Side-chain changes in a minibinder against an AP2-like integrase N-terminal domain-containing protein

The starting design was a helical minibinder of 93 residues that laid its first and third helices against its target, an AP2-like integrase N-terminal domain-containing protein from Bacillota. All structures and binding outcomes described here were predicted by computer, and none was measured.

Target sequence: MSAYKDKTQGTWYVSFRYVDWTGKKTQKLKRGFKTKKEALNYEKEFIRKTAADMKMEMNSFIQIYFE

Starting design: SSKEIDRMMYDATSAFSDALERFNRALGEPFPDIEKADRILRDLEILKAQIQVLLAQMSPEDREEEERLAKELISSFEESKAAFAAIKARRAQ

In silico complex, binder last:
Amino acid sequence: MSAYKDKTQGTWYVSFRYVDWTGKKTQKLKRGFKTKKEALNYEKEFIRKTAADMKMEMNSFIQIYFE
Amino acid sequence: SSKEIDRMMYDATSAFSDALERFNRALGEPFPDIEKADRILRDLEILKAQIQVLLAQMSPEDREEEERLAKELISSFEESKAAFAAIKARRAQ
């Protein structure tokens, strides 16, 4: 679990490592969530979108090069 | 004020994370644009220096957590910076 309470703001943040579309591990920090659940949902959606971006970029490349 | 420092640190770490993402995307392109990557690299170095100055101004209570967050981001940046150096070295051959 990568969600933490921001004590001074009364908000939540996530700090996590993830594998980007090139297969490289990198770090993401996102702050300012009202609830812990929202922060954790952001992490899940971010990882899902990163995988979707890889698929979308592959499709765009195919469309450009095989028309 | 303490609130100002907290806000500046919030903004700087958020900007650093966003720029790191842009840097990694630029490095992952089939034929990376070296000049573009260099510009993002310079932005990240400026933000790193800013973060370090802000950490020195924070109260001890807040500094420990913010330092950990900064170290995680900066460590990831240093890994990407090494990857970029390798790309530049290969292009020079």

On binder helix 1, Tyr10 and Thr13 met target Arg31, Ser17 hydrogen-bonded to the backbone of target Leu29, and Asp18 and Glu21 formed salt bridges with target Lys28. On helix 3, Leu69 and Leu73 covered a patch of the target's strands made of Tyr13, Gln27 and Leu29, flanked by polar contacts from Glu65, Glu72 and Ser76. Each candidate was made from the best design so far and compared with it.

1. E72D shortened binder Glu72, which hydrogen-bonded to target Ser15 and rested against Gln27. Predicted binding was about the same, and the change was not kept. Asp72 still met Gln27 but lost the hydrogen bond, and binder Arg25 lost its salt bridge to target Asp53, suggesting that neither link was essential.

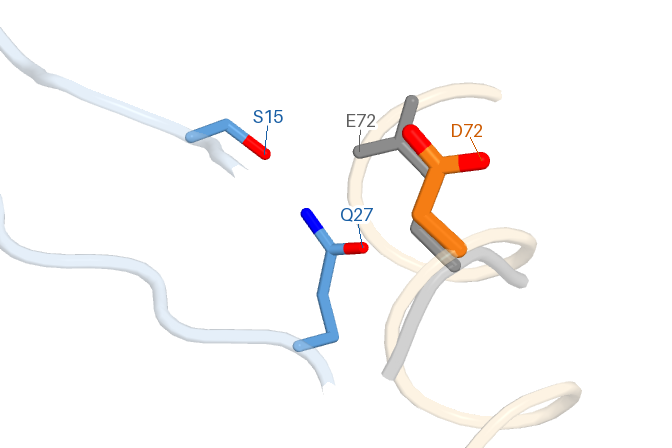
E72D with target Ser15 and Gln27, showing the old side chain in gray, the new one in orange and target residues in blue. In every panel, a dashed line is a polar contact in that particular model; only those that persist from model to model count as bonds in the text.

2. T13I and E65D altered binder Thr13, hydrogen-bonded to target Arg31, and Glu65, which lay against target Tyr13 and hydrogen-bonded to it. The modelled interface deteriorated sharply, and the candidate was dropped. It could not be placed reliably on the target. Isoleucine lacks a hydroxyl and aspartate has less reach, so either change might have broken a polar anchor.

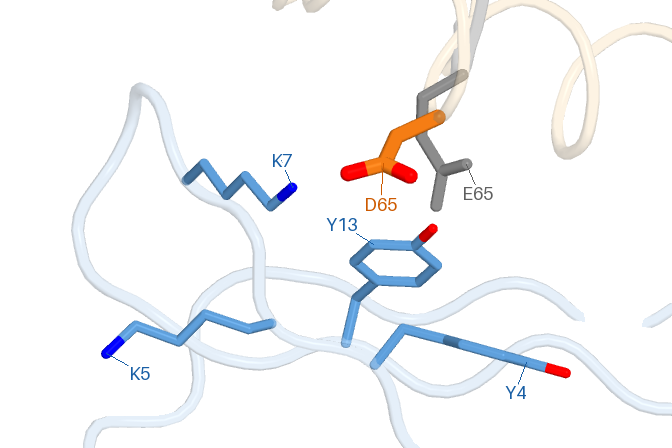
E65D with target Tyr4, Lys5, Lys7 and Tyr13.

3. S17F and L69F put phenylalanine on both contacting helices. Binder Ser17 had touched target Leu29 and bonded to its backbone, while Leu69 had sat against target Tyr13 and Leu29. Predicted binding was far weaker, and neither change was kept. No dependable arrangement emerged. The rings may have crowded the snug fit around Leu29, and the serine hydroxyl was also gone, but these effects could not be separated.

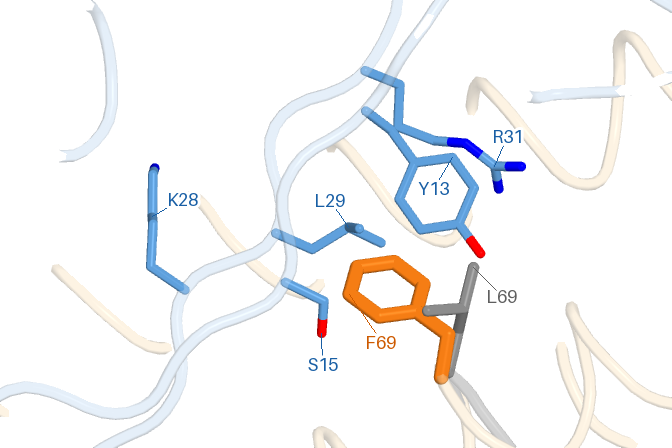
L69F laid onto the earlier design's pose, with target Tyr13, Ser15, Lys28, Leu29 and Arg31.

4. E21F replaced binder Glu21, which paired with target Lys28 and touched Phe46, and S80W replaced Ser80, hydrogen-bonded to target Lys24. The modelled interface deteriorated greatly, so the starting design stood. The candidate's position on the target was uncertain. Both changes traded a polar partner of a lysine for a bulky ring, and either could have caused the loss.

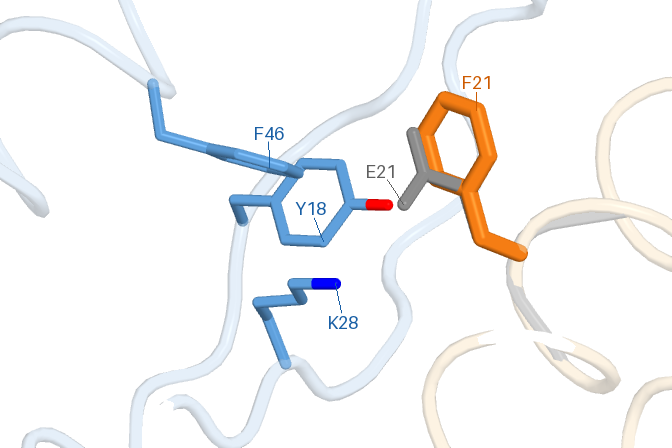
E21F overlaid on the earlier design's pose, with target Tyr18, Lys28 and Phe46.

5. M9D put an acid in place of binder Met9, a helix 1 residue that only grazed target Arg31. Predicted binding weakened, and methionine was retained. Asp9 found no lasting partner. Binder Asn24 moved from target Thr26 to Asp20, Glu79 exchanged its bridge to target Arg17 for contact with Lys24, and Glu72 lost its bond to target Ser15. Aspartate suits helices poorly and may have unsettled helix 1, though the local contacts offered no clear explanation.

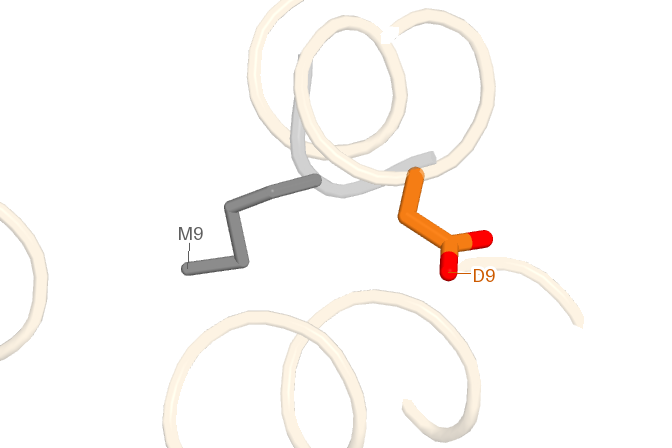
M9D, with no target residue close enough to be drawn.

6. N24Q lengthened binder Asn24, hydrogen-bonded to target Thr26, while L69Y enlarged the leucine lying against target Tyr13 and Leu29. Much weaker predicted binding ruled the pair out. No trustworthy pose was available to show new contacts. As in candidate 3, an aromatic ring at position 69 may have been too large, although neither candidate tested that change alone.

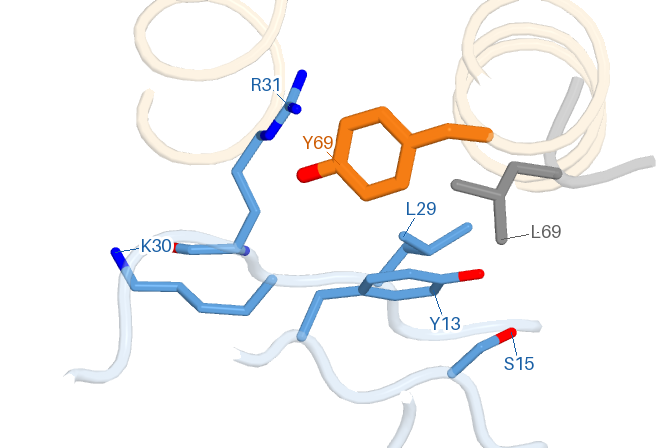
L69Y with target Tyr13, Ser15, Leu29, Lys30 and Arg31.

7. R25Y exchanged binder Arg25, on helix 1 and salt-bridged to target Asp53, for tyrosine. The modelled interface neither improved nor deteriorated appreciably, and arginine stayed. Tyr25 leaned on target Trp21 instead, so an aromatic contact may have compensated for the charge pair, or the pair may have contributed little.

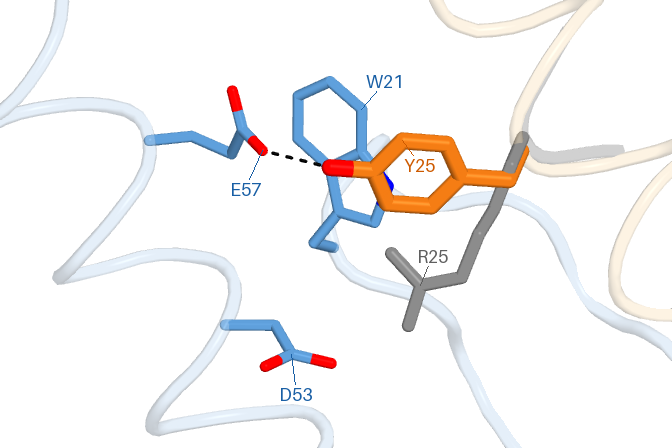
R25Y with target Trp21, Asp53 and Glu57.

8. R68I and L69A changed neighbours on binder helix 3. Arg68 had brushed target Tyr4 and Tyr13, and Leu69 had nestled against Tyr13 and Leu29. Predicted binding was weaker, and both changes were discarded. Ile68 made no consistent contact, Ala69 scarcely reached target Tyr13 and Ser15, and binder Glu65 lost its hydrogen bond to Tyr13. Reduced hydrophobic packing at position 69 was a plausible cause, though R68I may have contributed.

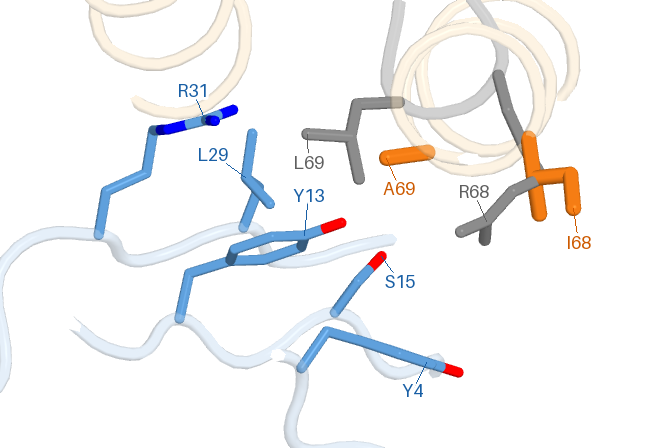
L69A and R68I with target Tyr4, Tyr13, Ser15, Leu29 and Arg31.

9. R25K altered the binder arginine paired with target Asp53, and E72Q neutralised the glutamate contacting target Ser15 and Gln27. With predicted binding essentially unchanged, the starting design remained the best design so far. Lys25 lost the bridge and only skimmed target Trp21, whereas Gln72 preserved the glutamate's contacts. A negative charge at position 72 thus seemed dispensable.

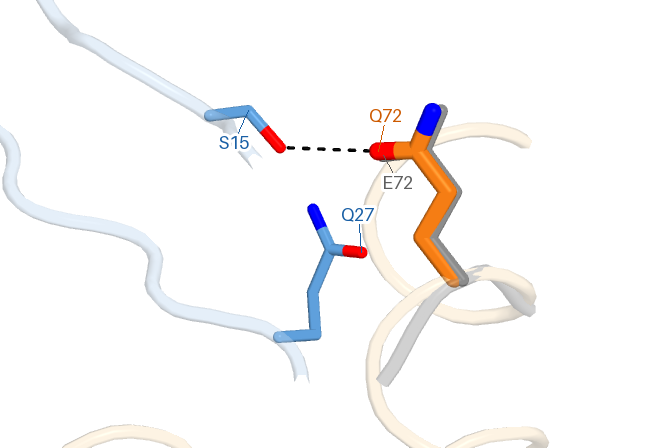
E72Q with target Ser15 and Gln27.

10. D6E extended binder Asp6, in faint contact with target loop residues Thr8 and Gln9, and E72I replaced the glutamate that bonded to target Ser15 and touched Gln27. The modelled interface deteriorated severely, and the candidate was set aside. Its placement was too uncertain to assign contacts. A branched, nonpolar side chain may have suited the polar surroundings of position 72 poorly, but an effect of D6E could not be excluded.

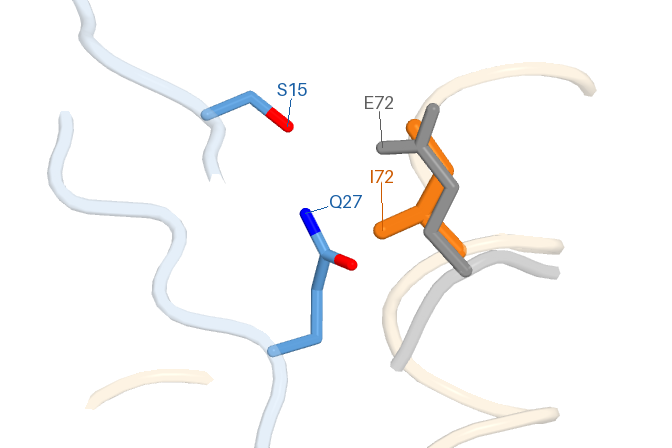
E72I with target Ser15 and Gln27.

11. D6N and Y10A lay a turn apart on binder helix 1, where Asp6 lightly touched target Thr8 and Gln9 and Tyr10 rested on target Arg31. Predicted binding was stronger, and this became the best design so far, with both changes carried forward. Asn6 settled against Thr8, and Ala10 against Gln9 and Arg31. Removing a large ring and a charge may have let the helix fit the target loop more closely, but neither change could be credited alone.

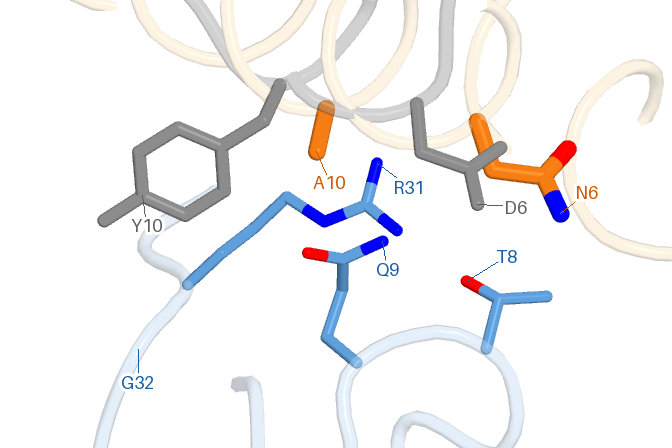
Y10A and D6N with target Thr8, Gln9, Arg31 and Gly32.

12. G28E added a side chain at binder Gly28, late in helix 1 and just within reach of target Trp21 and Thr22. It made little difference to predicted binding and was not adopted. Glu28 lay against target Asp20, Trp21 and Thr22, but repulsion from the like charge of Asp20 may have cancelled the benefit of the added contact.

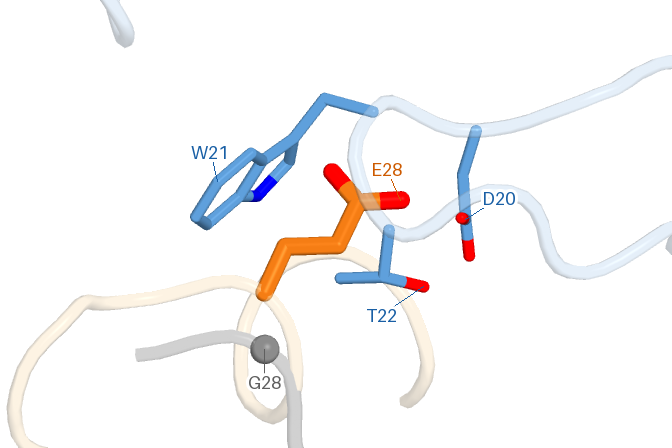
G28E with target Asp20, Trp21 and Thr22.

13. L73W replaced binder Leu73, which sat on helix 3 against target Gln27 and Leu29. This single change made predicted binding far weaker, and leucine was kept. The candidate had no reliably defined pose. Most likely the indole ring was too large for the space between the helix and the target strand.

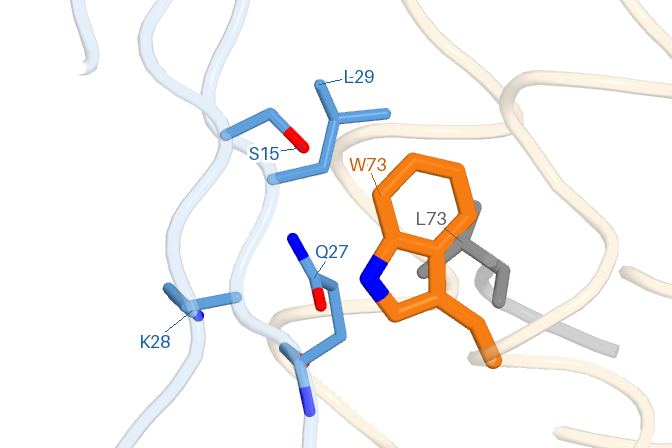
L73W with target Ser15, Gln27, Lys28 and Leu29.

14. E21D shortened the binder glutamate that bridged to target Lys28 and touched Phe46, while E65Q neutralised the one lying against and bonded to target Tyr13. The modelled interface was about as good as before, and neither change was taken forward. Asp21 hydrogen-bonded to target Tyr18, Gln65 bonded to target Asp6 and the Lys7 backbone, and binder Glu66 gained contact with target Thr8. The new interactions apparently balanced those lost.

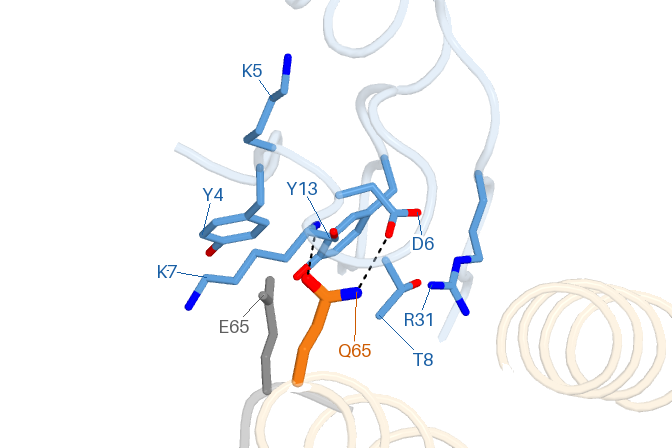
E65Q with target Tyr4, Lys5, Asp6, Lys7, Thr8, Tyr13 and Arg31.

15. S14Q lengthened binder Ser14, in marginal contact with target Arg31, and I34L changed a helix 2 residue with no regular target partner. Predicted binding held level, so the best design so far was unchanged. Gln14 hydrogen-bonded to the backbone of target Leu29 and Arg31 and lay along Lys30, while Leu34 stayed out of the interface. The cost of ordering and desolvating a flexible amide may have offset the new bonds.

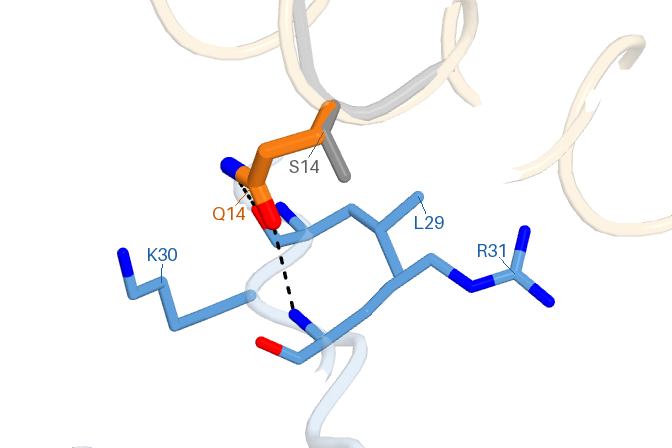
S14Q with target Leu29, Lys30 and Arg31.

16. E72D was made again, now alongside Asn6 and Ala10, with binder Glu72 still bonded to target Ser15 and touching Gln27. The modelled interface improved, and the change was carried into a new best design so far. Asp72 retained only the Gln27 contact, as in candidate 1, so its contacts did not explain the gain. The helix 1 changes may have subtly reseated the binder in a way that favored a shorter side chain.

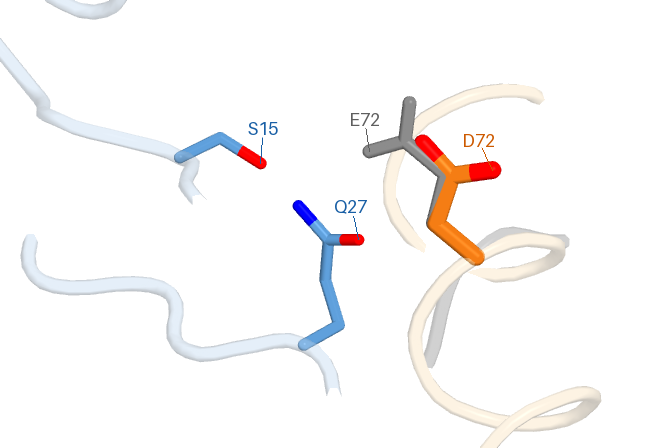
E72D with target Ser15 and Gln27.

17. E79P introduced proline into binder helix 3 at Glu79, which by then rested against target Lys24. No clear shift in predicted binding followed, and the change was left out. Pro79 also met Lys24. Binder Glu21 gained contact with target Trp21, Arg25 bridged to target Asp53, and Ser76 gained contact with target Gln27 but lost its bond to Thr26. These small rearrangements may have offset any strain from proline.

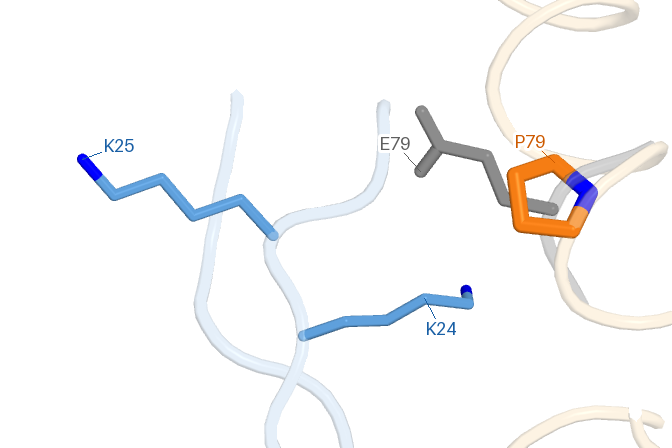
E79P with target Lys24 and Lys25.

The best design overall was candidate 16, which carried D6N, Y10A and E72D. Its predicted binding was far stronger than that of the starting design, and its interface was modelled with confidence.

Final design: SSKEINRMMADATSAFSDALERFNRALGEPFPDIEKADRILRDLEILKAQIQVLLAQMSPEDREEEERLAKDLISSFEESKAAFAAIKARRAQ

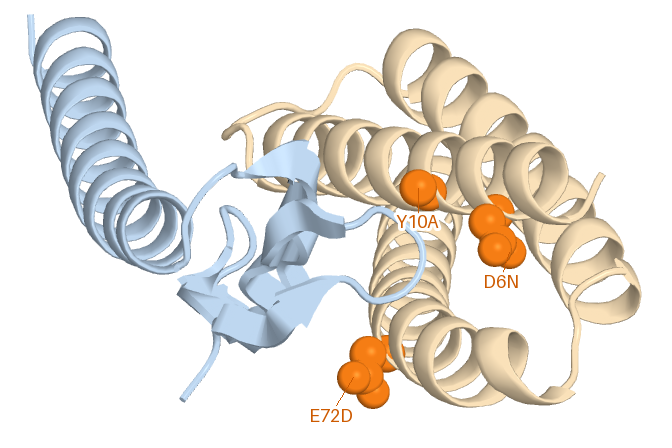
The whole final complex, with the target in pale blue, the binder in pale orange and side chains that differ from the start as orange spheres.

The predictions favored a binder with medium-sized hydrophobic side chains at its centre, Leu69 and Leu73, covering target Tyr13, Gln27 and Leu29. Small hydroxyl residues surrounded them: binder Thr13 bonded to target Arg31, Ser17 to the Leu29 backbone, Ser76 to Thr26 and the Gln27 backbone, and Ser80 to Lys24. Binder acids Asp18 and Glu21 paired with target Lys28, and Glu66 with target Arg31, although these polar contacts were not tested individually. Near the target's Thr8 and Gln9, binder Asn6 and Ala10 were favored as a pair, and in their presence so was the short, polar Asp72.

Extra or exchanged contacts at binder positions 14, 21, 25, 28, 65 and 79 brought no predicted gain. The clearest changes to avoid were tryptophan at 73 and aspartate at 9. On evidence from paired changes only, the predictions also argued against enlarging or trimming Leu69, placing isoleucine at 13 or 72, and putting aromatic rings at 17, 21 or 80.